The target is the bacterial cell shape determination protein CcmA.

Target sequence: MFSKSSKSQRPVSPASATGAKKTPFSLIGGDVSITGDLSASVDLHIDGRIEGDITCAALVQGPDSHIMGHVIASSARLAGLVDGSITAEELTVESSARITGDVTYRRISIEPGSRIDGRLTHRDGEETPAAELKLITSDGAA

Starting binder sequence: SAYDMSADEVRELFSQFGRIVDVYKNKRGNFNITYYKDFTKESERKARKFAREQGFEMNSDAPGSYFVYVKLRRLN

Here is the predicted structure of the unmutated complex.
Amino acid sequence: MFSKSSKSQRPVSPASATGAKKTPFSLIGGDVSITGDLSASVDLHIDGRIEGDITCAALVQGPDSHIMGHVIASSARLAGLVDGSITAEELTVESSARITGDVTYRRISIEPGSRIDGRLTHRDGEETPAAELKLITSDGAA
Amino acid sequence: SAYDMSADEVRELFSQFGRIVDVYKNKRGNFNITYYKDFTKESERKARKFAREQGFEMNSDAPGSYFVYVKLRRLN
Repeated sequence: MFSKSSKSQRPVSPASATGAKKTPFSLIGGDVSITGDLSASVDLHIDGRIEGDITCAALVQGPDSHIMGHVIASSARLAGLVDGSITAEELTVESSARITGDVTYRRISIEPGSRIDGRLTHRDGEETPAAELKLITSDGAA
Repeated sequence: SAYDMSADEVRELFSQFGRIVDVYKNKRGNFNITYYKDFTKESERKARKFAREQGFEMNSDAPGSYFVYVKLRRLN
């Protein structure tokens, strides 16, 4: 044994010991304004204004939030203004969301009342010819 | 200073290391590259070396289930 503590005794302890469990999250409140890029390995809740790029595991954006930049998330639920572009594996666009810019996604769910002004590009991660989502605005069919 | 590469030029140069989902250039001249999951650790190692030769430091973020996310940050 070393005088310097070495913790290599434990094998890699995956977070999957019990399956799907709560992950920590970080909250950026509505009175916060950030200019700069954000990276988080955990869930990120944003109610404030961000000018910059965001990379996180899961993003939850509040309805009064404004994001200006590129959003990268494995999962994103958007309810506010996004001015820029989005790359997400799973994307939910809520009724109050207003997105200006291009959206790249693997799966998308668009609630009635939302608005997306830009190009939607589907990218399948496994080449499966899964359901092709057409761009559906709030312009009628739901 | 302005690094005069476009997102299209970065896509062209970095596609040699894997299939690219998207490339985005931010207003600071840094890039976000999203690769498909077949982007391996070996590909990342090669891409990182190439990026440094081009004047960038490559950093990877936690991979998603289907994509791998990397960033190119300009070196000064």

Every structure and outcome described here is a computed prediction, and none has been measured in an experiment.

## Round 1: K71S

In the binder's fourth strand, K71 hydrogen-bonds to the target's S39 and T55. What happens when K71S shortens it to serine?

Predicted binding is about the same. Serine makes no lasting contact with the target, so the lysine's hydrogen bonds probably add little, as is common for a flexible side chain that can bond to water instead. The starting design remains the parent sequence, the best so far and the basis for the next change.

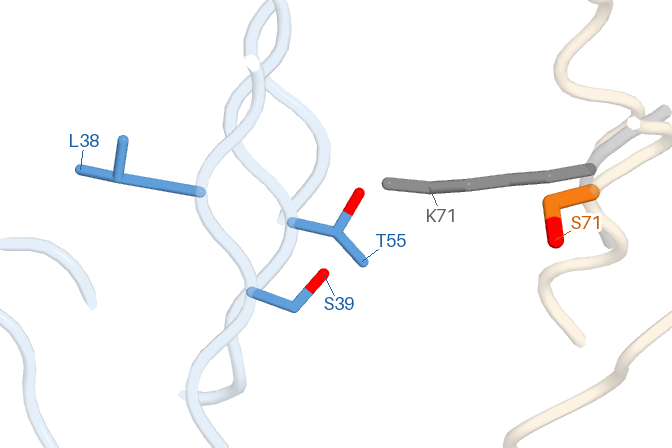
K71S near target L38, S39 and T55, with the old side chain in gray, the new one in orange and target residues in blue. The close-ups each come from a single predicted structure, whose polar contacts are dashed; the text counts only contacts that most of the models share.

## Round 2: V21Q

V21, in the binder's first strand, rests against the target's R123. How does the longer, polar side chain of V21Q fare there?

Predicted binding is far weaker, and the change is dropped. The binder can no longer be placed reliably on the target, leaving no new contacts to inspect. Valine favors strands, so it may both support the local structure and cover the nonpolar stem of the arginine.

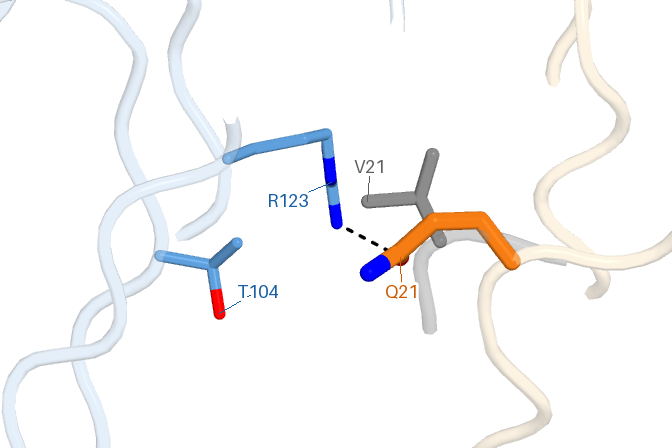
V21Q with target T104 and R123.

## Round 3: D61F

D61, in the binder's third strand, only grazes the target's T55. What follows when D61F exchanges its charge for an aromatic ring?

The result is stronger predicted binding, and D61F enters the parent sequence. The ring lies against target T55 and C56, probably burying surface that aspartate left open. The gain comes even though binder R28 loses its salt bridge to target D37 and binder Y36 loses contact with target R123.

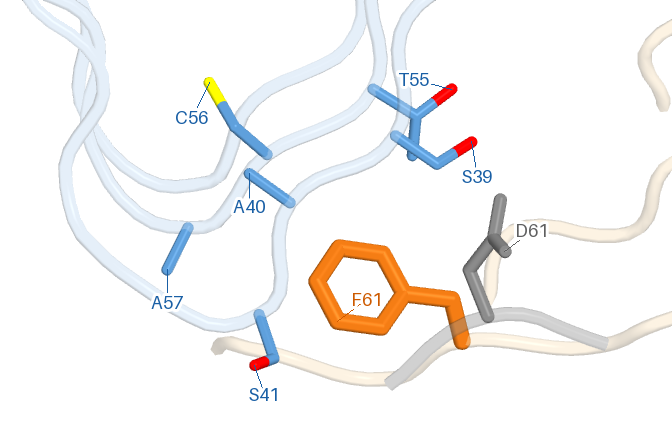
D61F with target S39 to S41 and T55 to A57.

## Round 4: R19Y

The binder's loop residue R19 makes faint contact with the target's E127. Does R19Y matter at so peripheral a position?

It does, and predicted binding weakens. Tyrosine merely brushes target P129, while binder N26 gains contact with target D53. These contacts do not explain the result, though arginine may offer some longer-range attraction to the acidic stretch nearby. The parent sequence keeps R19.

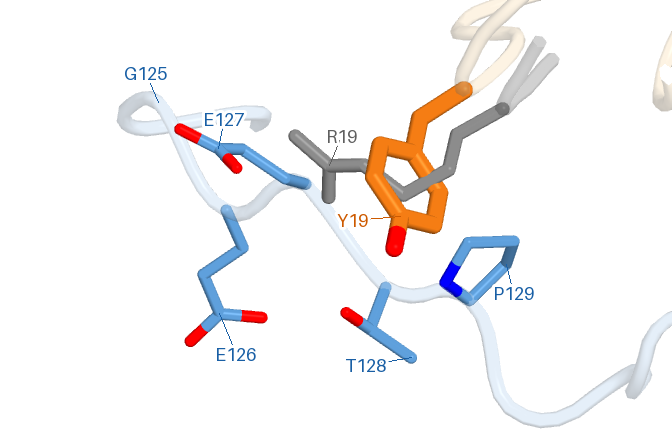
R19Y with the target stretch from G125 to P129.

## Round 5: Y69F

Y69, in the binder's fourth strand, sits against target I72 and A73 and hydrogen-bonds to the backbone of A73. What is the effect of removing its hydroxyl with Y69F?

Predicted binding becomes far stronger, and Y69F is carried forward. The hydrogen bond is gone, but the ring still covers I72 and A73 and now meets target S74 too. This largely nonpolar patch seems to prefer a plain ring, perhaps because the hydroxyl's bond did not repay the cost of taking it out of water.

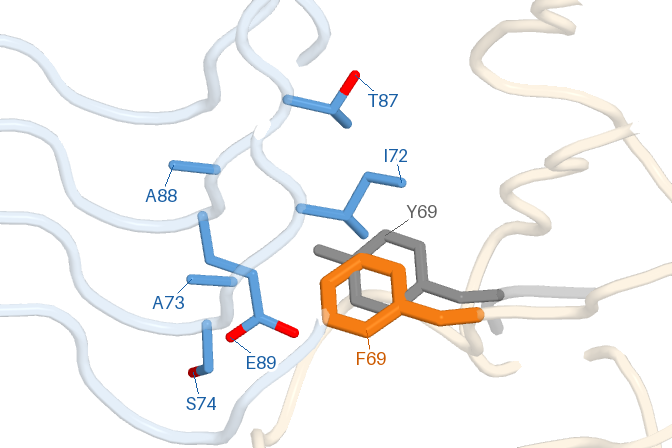
Y69F with target I72 to S74 and T87 to E89.

## Round 6: F67Y

On the same binder strand, F67 touches target A88 and E89, and its backbone hydrogen-bonds to E89. What does adding a hydroxyl through F67Y do here?

It leaves predicted binding essentially unchanged, so the parent sequence stays as it is. Tyrosine keeps the E89 contacts and bonds to the backbone of target R106 and R123, but no longer rests on A88. The new bonds may roughly balance the lost packing and the water they displace.

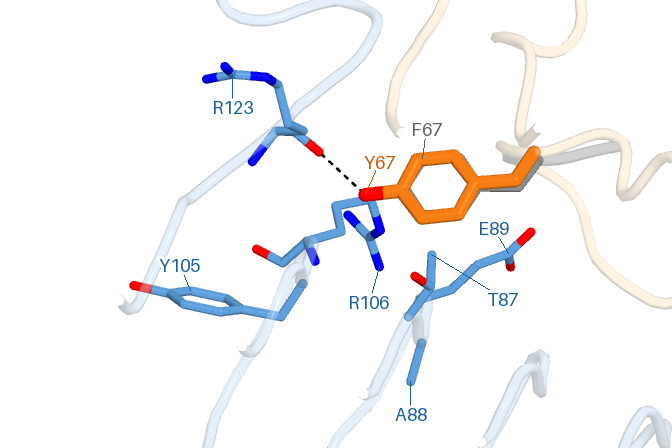
F67Y with target A88, E89, R106 and R123.

## Round 7: Y24F, F61W and F69W

Binder Y24 lies against target H70 and S85, binder F61 now spans target S41, T55, C56 and A57, and binder F69 covers target I72 to S74. How does the design respond when Y24F, F61W and F69W alter these rings together?

Predicted binding is much weaker, and none is kept. F24 and W69 retain their predecessors' partners, but W61 holds only T55, and binder D22 loses its hydrogen bond to target T87. The bulkier tryptophans may shift the binder, although no single change can be blamed.

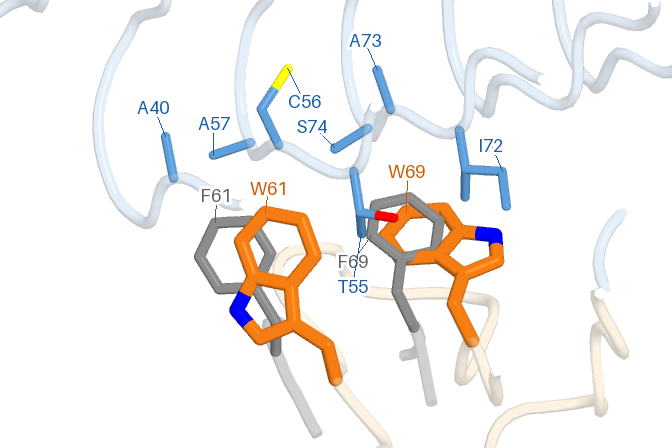
F69W and F61W with target T55 to A57 and I72 to S74.

## Round 8: P63S

P63, in a binder loop, nestles against the target's A57 and S74. What comes of the smaller, more flexible residue in P63S?

Weaker predicted binding follows, so proline stays. Serine keeps just a glancing contact with S74, and binder F61 loses touch with target S41. Proline probably supplies nonpolar surface while holding the loop in a shape that helps seat the nearby ring.

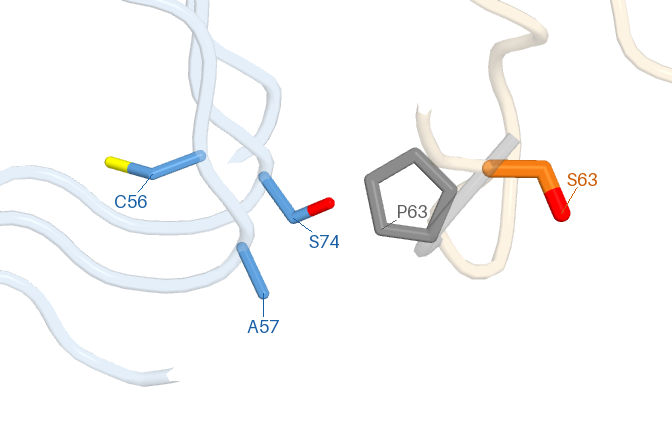
P63S with target C56, A57 and S74.

## Round 9: F61V

The binder's F61 reaches across target S41, T55, C56 and A57. What if F61V keeps the position hydrophobic but makes it smaller?

Predicted binding weakens, and the change is discarded. Valine reaches only T55, and binder P63 comes away from target A57. Hydrophobic character alone appears insufficient without the ring's breadth.

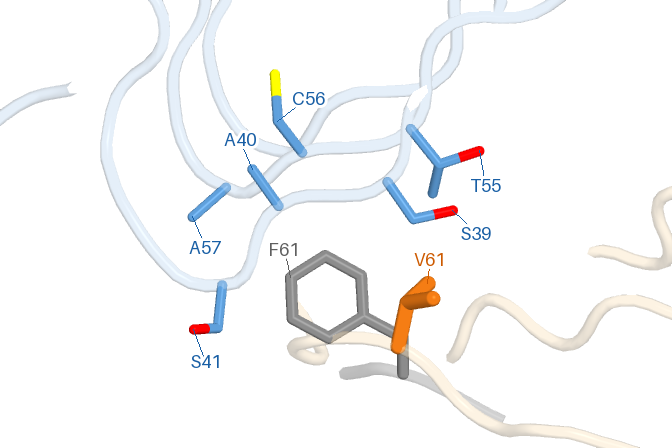
F61V with target S41, T55, C56 and A57.

## Round 10: R19F, D22E and N32R

Binder R19 now has no stable partner. Binder D22 touches and hydrogen-bonds to target T87 and T104, while binder N32, in the second strand, bonds to target D53 and leans on I72. What do R19F, D22E and N32R do in combination?

They make predicted binding far weaker and are all dropped. R32 forms salt bridges with target D37 and D53 and touches H70 and I72, but E22 hardly reaches the threonines, F19 finds no partner, and binder Y24 loses target S85. Disturbing the first strand's fit may outweigh the salt bridges, though the individual effects cannot be separated.

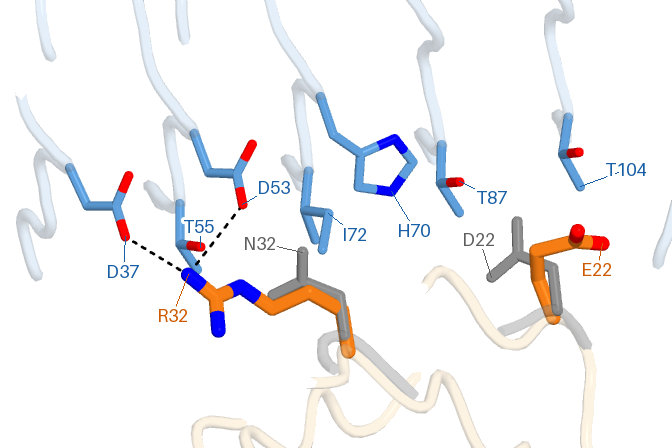
N32R and D22E with target D37, D53, H70, I72, T87 and T104.

## Round 11: Y24R, S65N and F67Y

Binder Y24 contacts target H70 and S85. Binder S65 and F67 both bond to target E89 through their backbones, with F67 also lying against A88 and E89. Where do Y24R, S65N and F67Y together take the design?

Predicted binding is stronger, and all three join the parent sequence. R24 keeps the old contacts and adds a salt bridge to target D102, while N65 preserves the backbone bond. Y67 retains phenylalanine's contacts and bonds to the backbone of target R106 and R123. Since F67Y alone made little difference, the salt bridge is a plausible contributor, but its effect is not isolated.

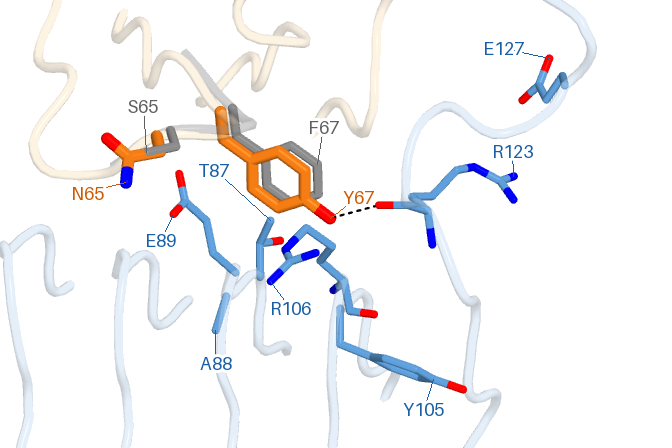
F67Y and S65N with target A88, E89, R106 and R123.

## Round 12: Y67E

The binder's Y67 now links target A88 and E89 with the backbone of target R106 and R123. How does an acidic side chain, introduced by Y67E, behave among these neighbors?

Predicted binding is far weaker, and tyrosine is retained. No dependable arrangement of the complex emerges. Losing the ring and bringing a negative charge close to E89 are both likely costs, for which the nearby arginines apparently do not compensate.

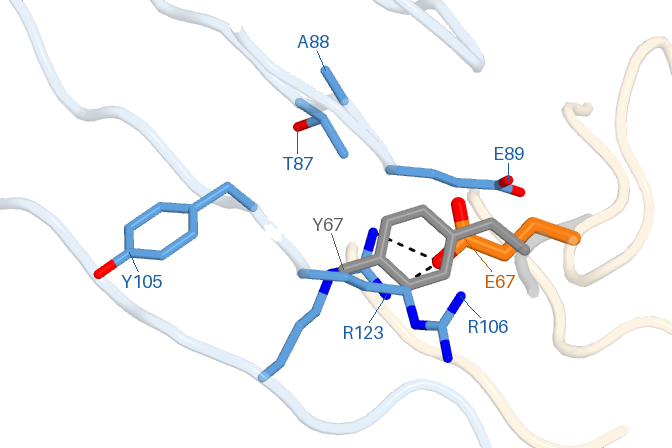
Y67E with target A88, E89, Y105, R106 and R123.

## Round 13: R24Y, R28L and Y66N

Binder R24 touches target H70 and S85 and pairs with D102, and binder R28 skims target T35 to D37. Binder Y66 lies against target E89 and R106, its backbone bonding to E89. What results from combining R24Y, R28L and Y66N?

Much weaker predicted binding results, leaving the parent sequence unchanged. Y24 keeps H70 and S85 but lacks the salt bridge, L28 has no lasting contact, and binder K25 loses its backbone bond to H70. N66 keeps its partners and adds a hydrogen bond to E89. The outcome fits a useful role for R24, although the other changes may share responsibility.

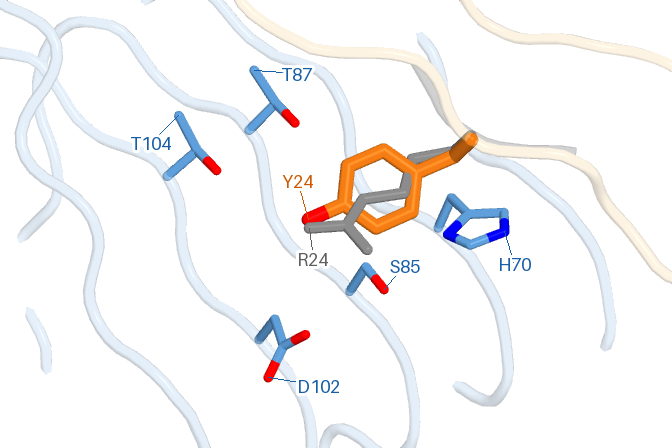
R24Y with target H70, S85 and D102.

## Round 14: N30R

N30, in the binder's second strand, just reaches the target's D37. What does N30R do by placing a positive charge there?

Predicted binding is weaker, so N30 stays. Yet arginine does form a salt bridge with D37, and binder K27 gains one with target E51. The contacts do not account for the loss, a reminder that a new salt bridge need not improve a design.

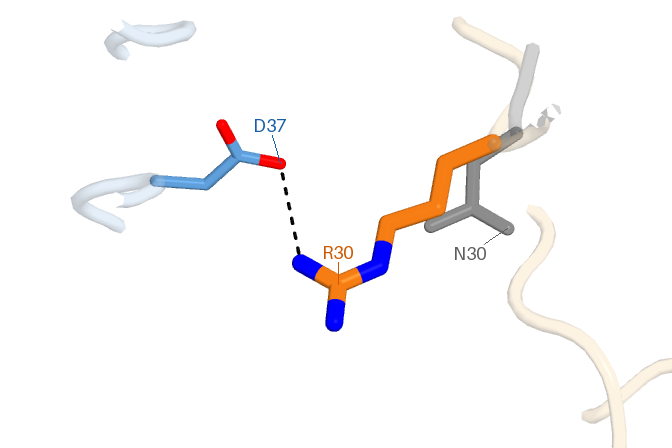
N30R with target D37.

## Round 15: F61L

Binder F61 still covers target S41 and T55 to A57. Leucine is closer to it in size than valine is, so how does F61L compare with the parent sequence?

Predicted binding is far weaker, and the change is rejected. Leucine touches only T55, binder P63 loses target A57, and binder Y67 loses target A88. The flat ring may help seat this whole side of the binder in a way a branched chain cannot.

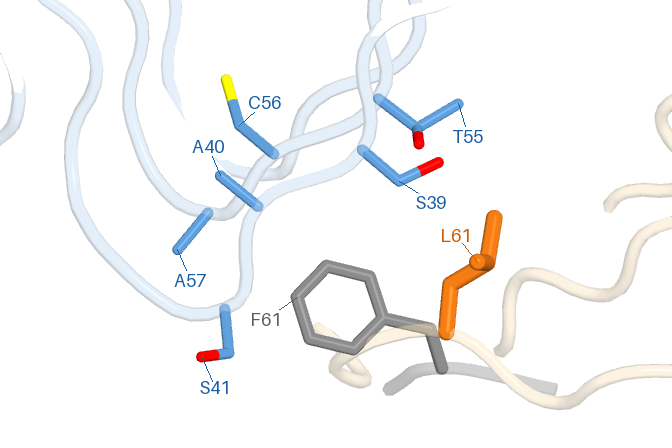
F61L with target S39 to S41 and T55 to A57.

## Round 16: F61N

The target patch under binder F61 includes the polar S41 and T55 alongside C56 and A57. What happens when F61N offers it an amide?

This weakens predicted binding, and F61 remains. Asparagine makes only a slight contact with target A40, apparently leaving the patch uncovered. Why it costs less than leucine is unclear from the contacts.

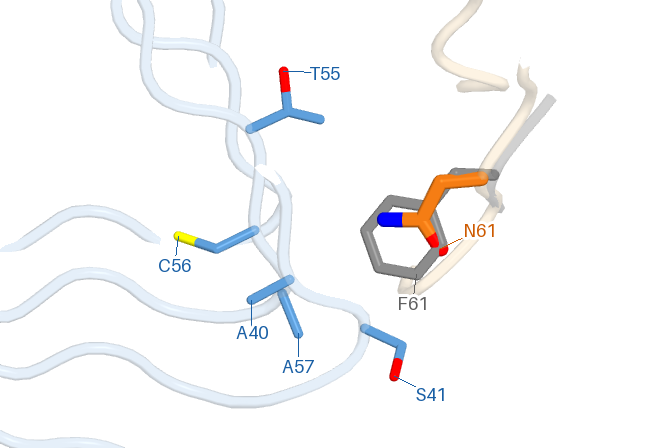
F61N with target A40, S41 and T55 to A57.

## Round 17: K25R, Y67G and F69R

The backbone of binder K25 bonds to target H70. Binder Y67 engages target A88, E89, R106 and R123, and binder F69 covers target I72 to S74. What is the joint effect of K25R, Y67G and F69R?

Predicted binding becomes much weaker, and the set is discarded. The binder has no trustworthy placement on the target. Removing both rings from the fourth strand is a likely cause, especially as glycine tends to destabilize strands and arginine brings charge to a nonpolar patch, but each change's share is unknown.

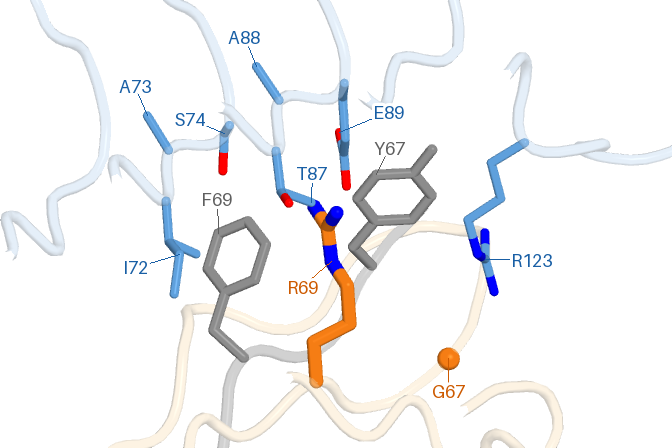
F69R and Y67G with target I72 to S74, T87 to E89 and R123.

## Round 18: F69L

Binder F69 lies across the target's I72, A73 and S74. How does this patch receive the nonaromatic side chain of F69L?

Far weaker predicted binding is the outcome, so phenylalanine stays. Leucine meets target T55 and I72 but gives up A73 and S74. Binder P63 and Y67 lose target A57 and A88 respectively, although binder K71 gains a hydrogen bond to T55. The ring's shape and reach seem to support neighboring contacts as well as its own.

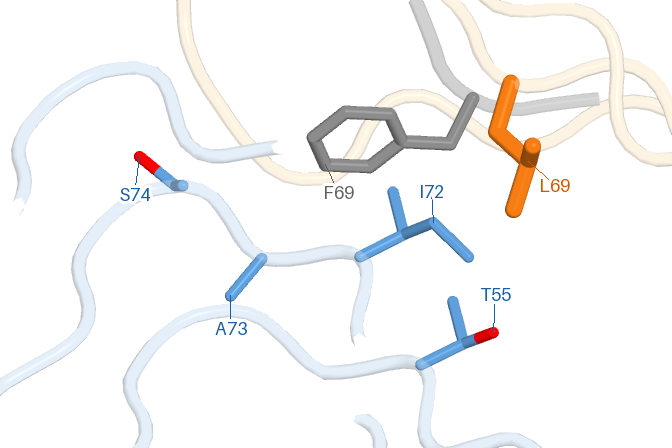
F69L with target T55, I72, A73 and S74.

## Round 19: F61I

Isoleucine is hydrophobic and well suited to strands. What does F61I do in place of the binder ring spanning target S41, T55, C56 and A57?

It gives weaker predicted binding and is not kept. Like valine and leucine, isoleucine contacts only T55. Binder P63 again parts from target A57, and binder Y67 from target A88, suggesting that strand preference cannot replace coverage of the patch.

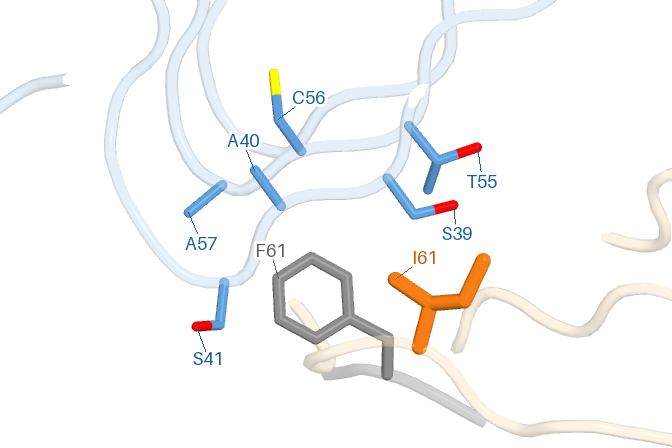
F61I with target S41, T55, C56 and A57.

## The final design and what CcmA favors

The best design overall comes from round 11. It carries Y24R, D61F, S65N, F67Y and Y69F, and its predicted binding is far stronger than that of the starting design.

Final binder sequence: SAYDMSADEVRELFSQFGRIVDVRKNKRGNFNITYYKDFTKESERKARKFAREQGFEMNSFAPGNYYVFVKLRRLN

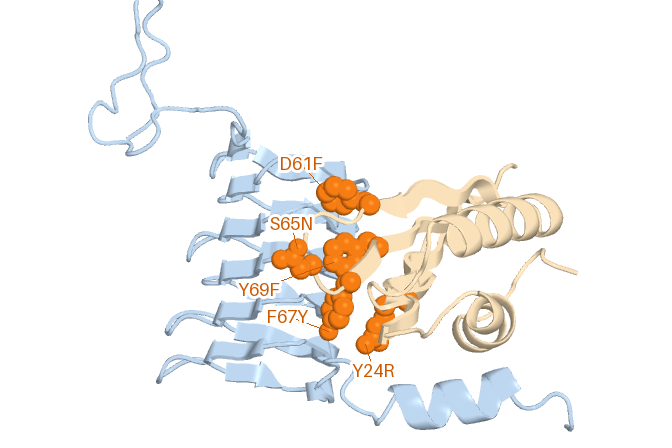
The whole final complex, with the target in pale blue, the binder in pale orange and side chains that differ from the start as orange spheres.

The predictions most clearly favor phenylalanine at binder positions 61 and 69, the first over target S41 and T55 to A57, the second over target I72 to S74. Aliphatic replacements weaken predicted binding at both, as do small polar residues at 61 and a ring hydroxyl at 69. Tryptophan appears only in an unfavorable combination. Between these rings, proline is favored at binder position 63, against target A57 and S74.

At binder position 67, the predictions accept either phenylalanine or tyrosine and strongly disfavor glutamate, while the backbone of positions 65 to 67 holds target E89. In the binder's first strand, they favor valine over glutamine at 21, against target R123. With less certainty, because the evidence comes from combined changes, they favor the short binder side chains D22 and N32 at target T87 and D53, and binder R24 paired with target D102.

Extra polar contacts are a poor guide on their own: binder K71 is dispensable in the starting design, and the salt bridge from N30R comes with weaker predicted binding. The predictions favor preserving the fit of the rings first, and avoiding changes that trade their coverage for charge or hydrogen bonds.